Reshaping a nanobody's interface with a bacterial PIN domain protein

The starting design is a nanobody of 116 residues, set against a helical stretch and the C-terminal tail of a bacterial PIN domain-containing protein. All structures here are predictions, and every effect on binding is computed from them rather than measured.

Target sequence: MNGIADTGFLVAFAARRDRFFPWAHALAERVEEPLLTCEPVLAEAAFHLRNSALVLRMLETGLVRVAFAIESHQSRLTALAKRYADQAPDLADLCLIRLSELHPKLPVITVDGDFRVYRRNGREAIPVIMPPGR

Starting nanobody: EVQLVESGGGLVQAGGSLRLSCAASGSISNIFLEGWYRQAPGKQRVVVASIGKSRKGAYSNSVKGRFTISRDNAKNTVYLQMNSLKPEDTAVYYCWLQGDVAAEYWGQGTQVTVSS

Modelled complex:
């Protein structure tokens, strides 16, 4: 399978004490190509892990690939920020919504159920993969 | 429709061992991931162990080295071997299975109680 990586998945994959660590590692075995992501997600992951080198290694080993340029999508990201202002989305959330629009068959891999409130292309549900029971 | 049936729970002294089983029946077209959660009284469910394509288990830090997840494909059954049990391992243990695309299934849960 292939997919789009959210911050929570990267943290779960790298942090041995994360409650979803065993799920994230088992899921990574099913991934056949680097997961698509964006630089805001990498920055968030590095902050939560307190370890930038670990995130850079995710790029080096091919767990993830940056597949997004914010400046190329600035108008659409601004519109999404206005639409979802009540949700207070961070920049990573906005980028992931736009990535889902660009790759409609790829699920967003996340540990946070709050991502389910977002829509793409107007009213379309975003496909997600989450830990069971989330 | 998939049904998961857990067995093997019970009361055991600290330092002891138990083996949990989770038998799956019904129409399972694609198994993506399988594993075990546990929920201690008053606490959130946490993933204990997961097993994927390689059949190499992944474990939470609290159980690594003590617990082993394995799968018998012929019986469509997942096992959790629990060694060197501690009172902190006391919980309801749930098996789970993620199929293709957002499909997930849960067992009824089996109680494991570890006395000191």
């Amino acid at each position: 399978m292939n997919g789009i990586a959210d911050t929570g998945f990267l943290v779960a994959f790298a942090a041995r004490r994360d409650r979803f660590f065993p799920w994230a590692h088992a899921l990574a075995e099913r991934v056949e190509e680097p997961l698509l992501t964006c630089e805001p997600v990498l920055a968030e992951a590095a902050f939560h892990l307190r370890n930038s080198a670990l995130v850079l290694r995710m790029l080096e080993t091919g767990l993830v690939r940056v597949a997004f340029a914010i400046e190329s999508h600035q108008s659409r990201l601004t519109a999404l920020a206005k639409r979802y202002a009540d949700q207070a989305p961070d920049l990573a959330d906005l980028c992931l919504i736009r990535l889902s629009e660009l790759h409609p068959k790829l699920p967003v891999i996340t540990v946070d159920g709050d991502f389910r409130v977002y829509r793409r292309n107007g009213r379309e549900a975003i496909p997600v993969i989450m830990p069971p029971g989330r | 429709e998939v049904q998961l049936v857990e067995s093997g729970g019970g009361l055991v002294q600290a330092g002891g061992s138990l083996r949990l089983s989770c038998a799956a029946s019904g129409s399972i077209s694609n198994i993506f991931l399988e594993g075990w959660y546990r929920q201690a009284p008053g606490k959130q469910r946490v993933v204990v162990a997961s097993i994927g394509k390689s059949r190499k288990g992944a474990y939470s830090n609290s159980v690594k080295g003590r617990f082993t997840i394995s799968r018998d494909n012929a019986k469509n059954t997942v096992y959790l071997q629990m060694n060197s049990l501690k009172p902190e391992d006391t919980a309801v243990y749930y098996c789970w299975l993620q199929g293709d695309v957002a499909a997930e299934y849960w067992g009824q849960g089996t109680q494991v109680t570890v006395s000191s």

Numbering is sequential along each chain, not by an antibody scheme. On the helical side, the binder's F32 and L33 in CDR1 lie against target L27 and its neighbours, binder V47, S50 and A58 gather around target P22, and binder K53 and S54 meet target R30 and E29. At the tail, binder Y37, W96, Q98, E104 and W106 surround target P132. Each round alters the working design, meaning the best so far, and is compared with it.

The first round pairs F32L with R55G and is predicted to boost binding. The leucine keeps contact with target M1 and L27, gives up packing against R30 and I129, and gains a backbone hydrogen bond to R30. Position 55 in CDR2 has no lasting contact either way. Elsewhere, binder L33 reaches target W23 and binder K53 bonds to target E29, suggesting a closer fit along the helix. Neither substitution can be credited alone, and both are carried forward.

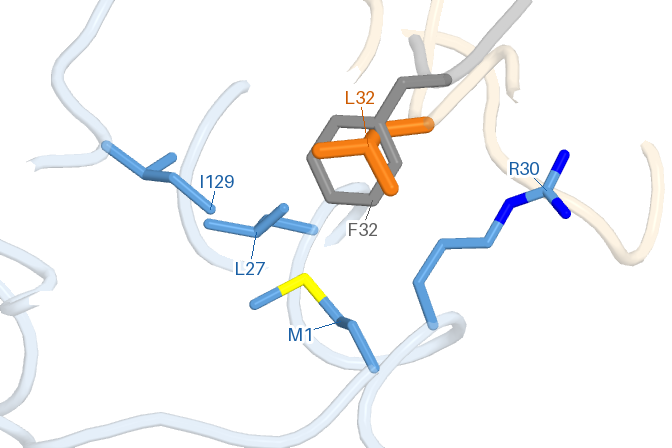
F32L, with the old side chain in gray, the new one in orange, and target M1, L27, R30 and I129 in blue. These views use one predicted model apiece and draw its polar contacts as dashes; the text counts only contacts that most of the models share.

Next, S50F and A102F together sharply diminish predicted binding. Beforehand, S50 rests against target P22 and A102 only grazes target V128; afterwards, the nanobody cannot be placed reliably. Either new ring might crowd the interface, but there are no dependable contacts to show it.

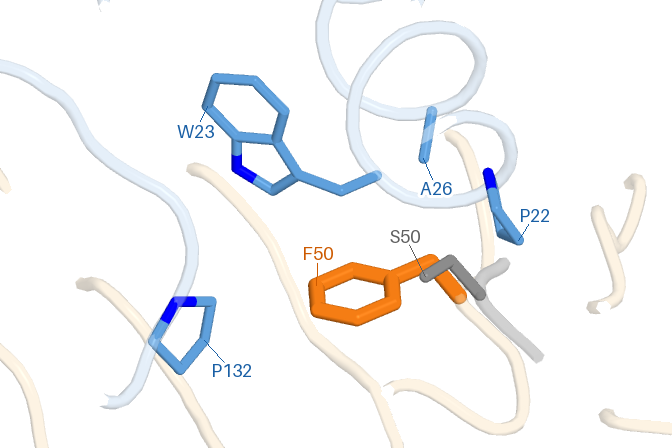
S50F beside target P22, W23, A26 and P132.

L32V with S50N is also predicted to diminish binding greatly, again leaving no trustworthy arrangement of the complex. Valine may be too short to reach target M1 and L27, and asparagine may be a poor partner for target P22, but their effects cannot be separated.

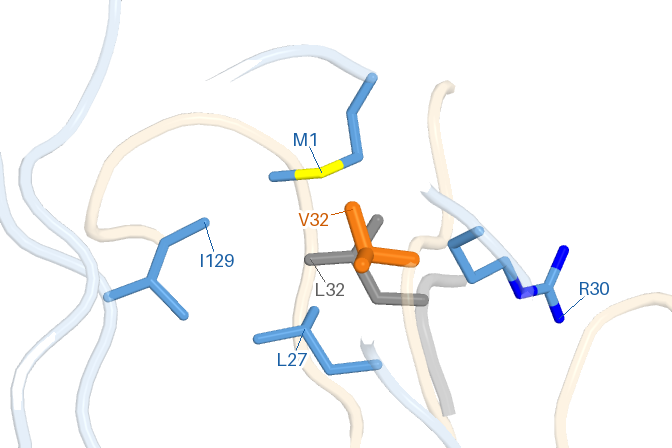
L32V among target M1, L27, R30 and I129.

The fourth round makes A102G alone, and predicted binding receives a large boost. The contacts do not explain this: alanine merely brushes target V128, and glycine has no regular partner. Glycine allows backbone angles that alanine disfavors, so CDR3 may settle more comfortably. G102 joins the working design.

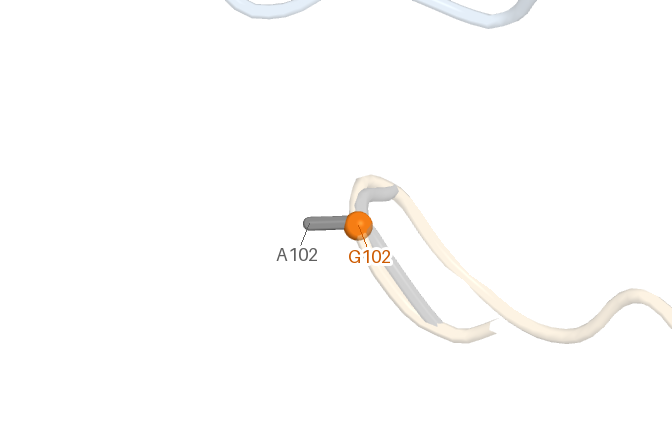
A102G, with no target residue near enough to draw.

Combining L32Y and W96I is predicted to diminish binding. Tyrosine covers the leucine's partners and adds target I129, but loses the backbone hydrogen bond to target R30. I96 still touches target P132, while binder Y37 loses its bond to that proline's backbone. Either substitution could be responsible, and neither is kept.

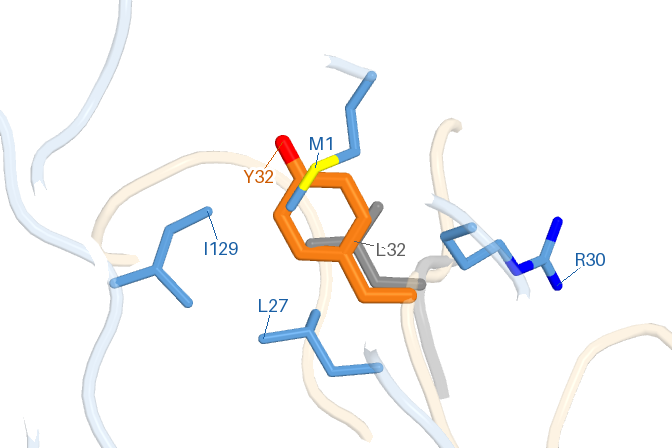
L32Y with target M1, L27, R30 and I129.

In round six, E104N strongly diminishes predicted binding. Asparagine stays against target P132 but lacks the longer glutamate's hydrogen bond to the backbone of target G133. Binder L32, Q98 and V101 also lose packing against target L27, P132 and P107, respectively, which suggests a loosening well beyond the substituted site. The working design is unchanged.

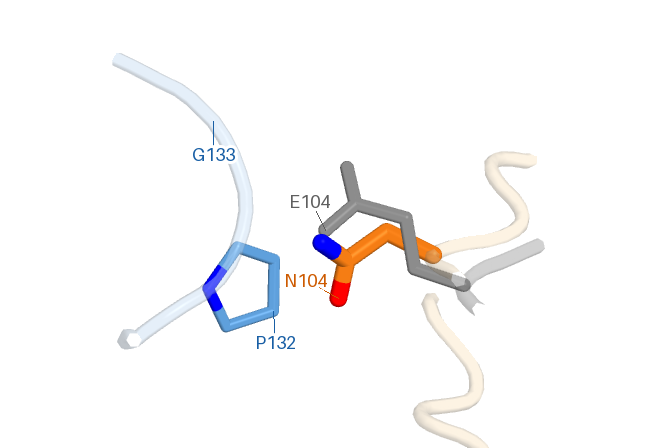
E104N next to target P132 and G133.

Round seven combines S50I with E104N, and the pair is predicted to boost binding. Where serine touches only target P22, isoleucine spans P22, W23 and A26, a nonpolar patch suited to a branched hydrocarbon. Binder W96 gains contact with target W23, and binder L32 with target I129, although some tail contacts, including the bond to G133, are lost. Since E104N alone fares badly on the same background, the gain can be assigned to S50I. Both substitutions pass into the working design.

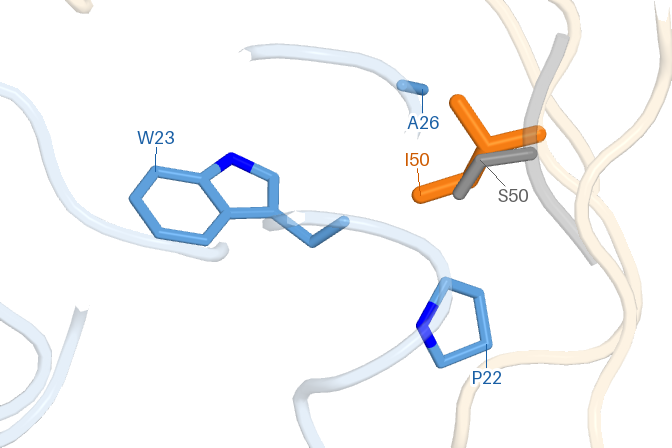
S50I against target P22, W23 and A26.

With Y59M, predicted binding stays about level. The tyrosine in CDR2 scarcely meets target P22, and the methionine variant makes a backbone hydrogen bond to target R16. An added bond need not improve an interface overall, and Y59 stays.

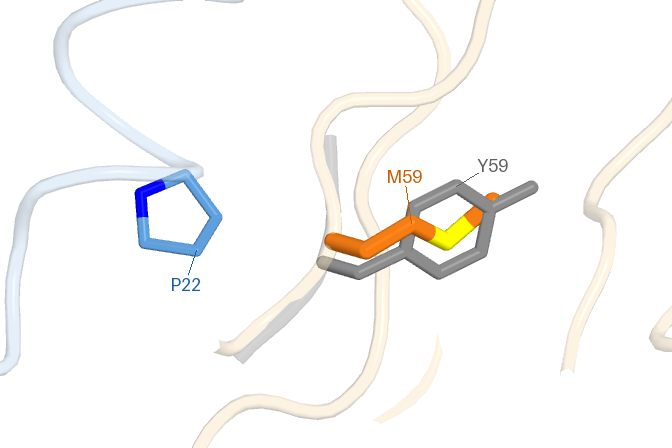
Y59M near target P22.

L33Q, in round nine, is predicted to diminish binding. Glutamine touches the same target residues as leucine, W23, A26 and L27, but these side chains are largely nonpolar and probably repay little of the cost of taking an amide out of water. Binder K53 also comes close to target R30, bringing positive charges together. The leucine is retained.

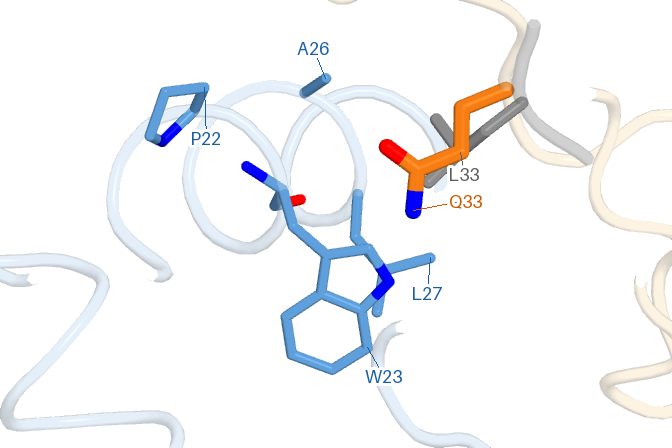
L33Q facing target P22, W23, A26 and L27.

The next substitution, N104F, diminishes predicted binding as well. The ring keeps the contact with target P132 and extends to P131. Aromatic rings often sit well on prolines, so the contacts alone do not account for the loss. N104 remains.

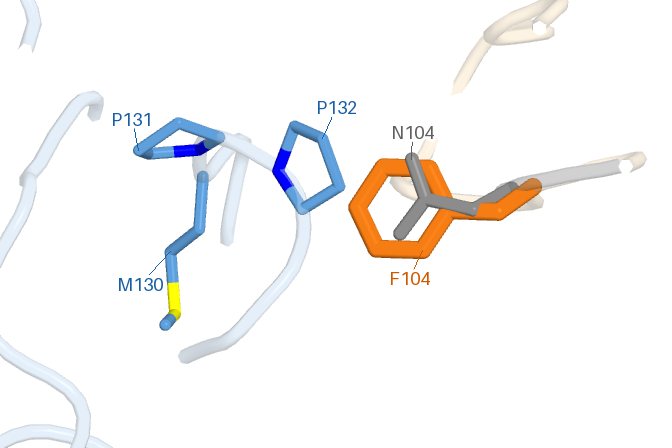
N104F alongside target M130, P131 and P132.

Round eleven joins L32T to K53M, and binding is expected to diminish steeply. Threonine holds on to target R30 but leaves the hydrophobic group of M1, L27 and I129. Methionine also stays against R30, without the backbone hydrogen bond that K53 makes to target E29, and binder L33 slips off target W23. Lost packing and lost hydrogen bonding may both contribute, and the pair is dropped.

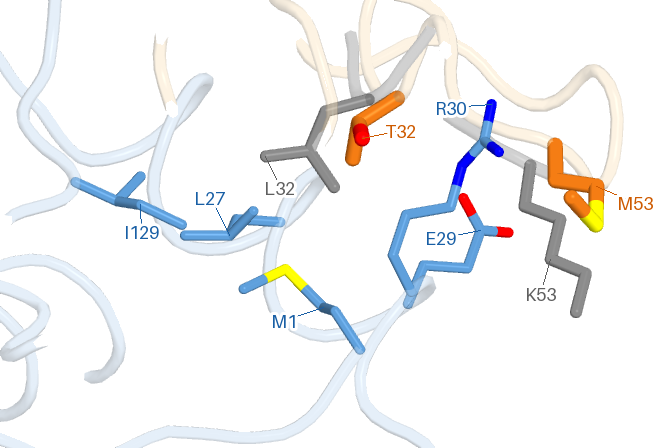
L32T and K53M with target M1, L27, E29, R30 and I129.

W96I together with V101W leaves predicted binding essentially unchanged. While valine only skims target V128, the large tryptophan reaches target K105, P107 and P127, and binder Y37 and Q98 recover contacts with target P132. In exchange, binder positions 96 and 33 lose target W23, and binder L32 loses target I129. The gains and losses seem to cancel, and the working design stands.

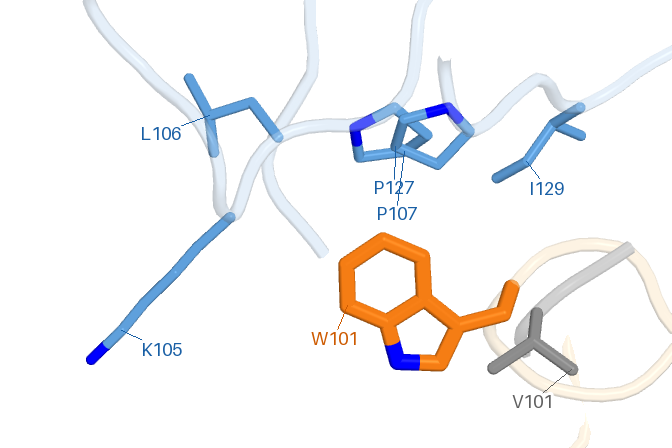
V101W near target K105, L106, P107, P127 and I129.

G52Y is predicted to diminish binding. Glycine hardly touches target A26 and E29, whereas tyrosine lies against both and against H25. However, binder L32 parts from target I129 and binder L33 from target W23. The added bulk in CDR2 may nudge CDR1 out of place, and the glycine is kept.

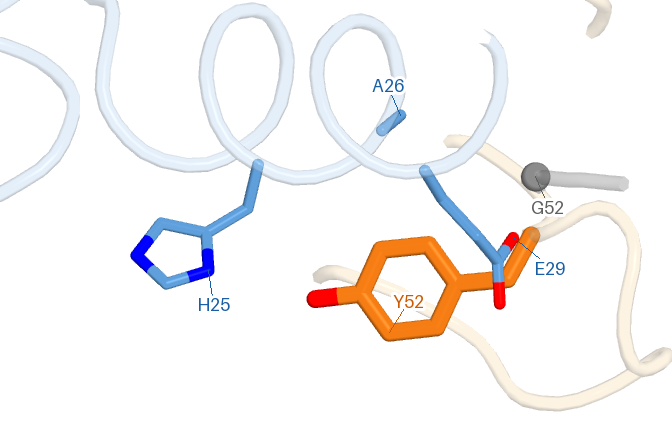
G52Y beside target H25, A26 and E29.

In round fourteen, V101T boosts predicted binding. Both side chains make only glancing contact with target V128, so the interface offers no direct explanation. Threonine resembles valine in shape but carries a hydroxyl, which may suit a loop position with little target surface to cover. T101 is adopted.

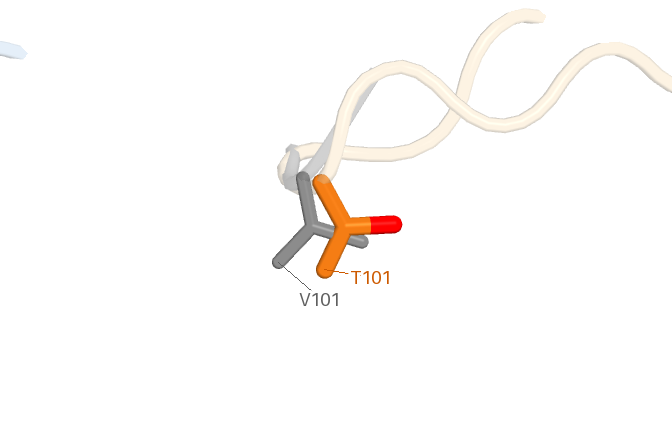
V101T, with no target residue within drawing distance.

When I31A and I50F are made together, predicted binding diminishes drastically, and the nanobody's placement becomes uncertain. Beforehand, I31 is marginal to the interface at target R30, while I50 is seated on target W23 and A26. Both variants containing F50 have now lost a reliable fit, which hints that the ring is too large, although neither tests it alone.

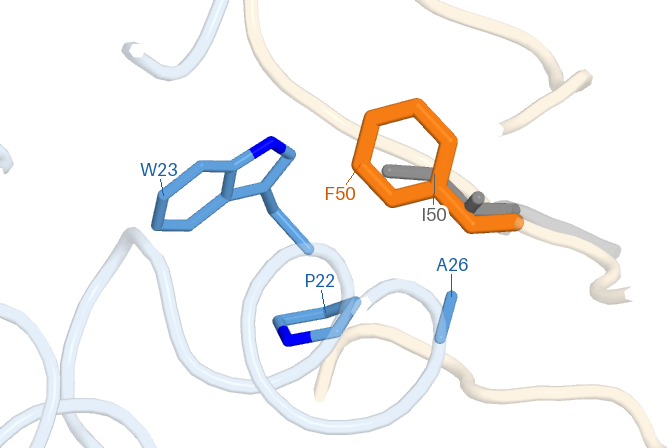
I50F with target P22, W23 and A26.

The pairing of L32I and Q98V is likewise predicted to diminish binding severely, with no dependable model of the complex. Valine cannot reproduce glutamine's hydrogen bonds to target W23 and the backbone of M130. Isoleucine branches closer to the backbone than leucine and may fit less well among target M1, L27 and I129. The share of each is unknown, and both are set aside.

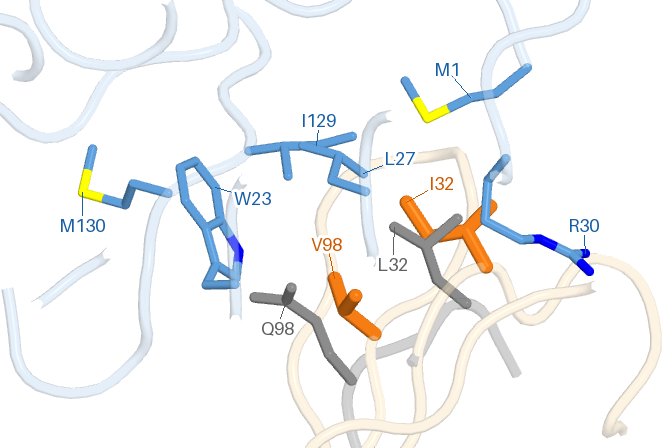
L32I and Q98V amid target M1, W23, L27, R30, I129 and M130.

S54G makes little difference to predicted binding. The serine's hydrogen bonds to target E29 disappear, as does the contact of binder L33 with target W23, while binder I31 gains a backbone hydrogen bond to target R30. That bond may compensate, or the serine's bonds may be worth little in competition with water. S54 stays.

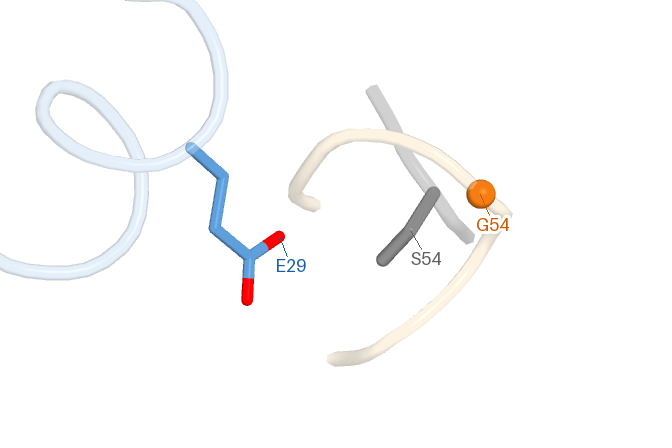
S54G next to target E29.

The best design overall is the one from round fourteen, carrying F32L, S50I, R55G, V101T, A102G and E104N. It is predicted to bind far better than the starting nanobody, and its interface is modelled with confidence.

Final nanobody: EVQLVESGGGLVQAGGSLRLSCAASGSISNILLEGWYRQAPGKQRVVVAIIGKSGKGAYSNSVKGRFTISRDNAKNTVYLQMNSLKPEDTAVYYCWLQGDTGANYWGQGTQVTVSS

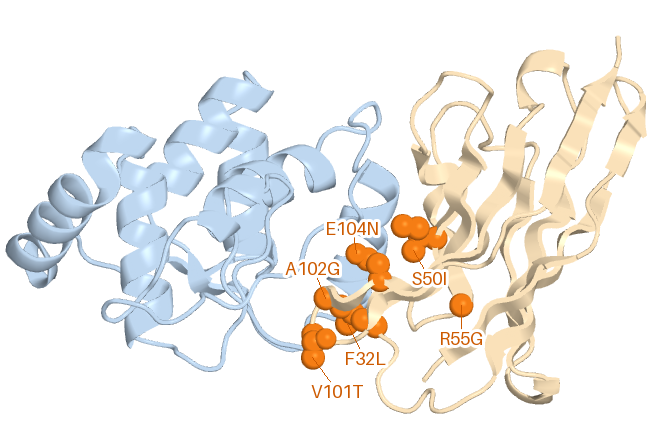
The final complex, with the target in pale blue, the binder in pale orange, and side chains that differ from the start as orange spheres.

For this target, the predictions favor medium-sized aliphatic side chains along the helical face. Binder L32 covers target M1, L27 and I129 while bonding through the backbone to R30, binder L33 covers target W23, A26 and L27, and binder I50 sits on target W23 and A26. The evidence is cleanest at positions 33 and 50, since position 32 only ever changes alongside another. Binder Q98 supplies an amide that links target W23 to the backbone of M130, and the binder's aromatic Y37, W96 and W106 enclose target P132. In CDR3, threonine at 101 and glycine at 102 are favored despite making almost no contact.

The predictions argue against a polar amide at binder position 33, rings at 52 and 104 and, on evidence from paired substitutions, a ring at 50, beta-branched residues at 32 and valine at 98. N104 is present only because it arrives with I50, and in the one direct comparison glutamate does much better. Extra contacts alone are a poor guide: the favored binder matches the nonpolar helical patch closely while keeping its hold on the tail.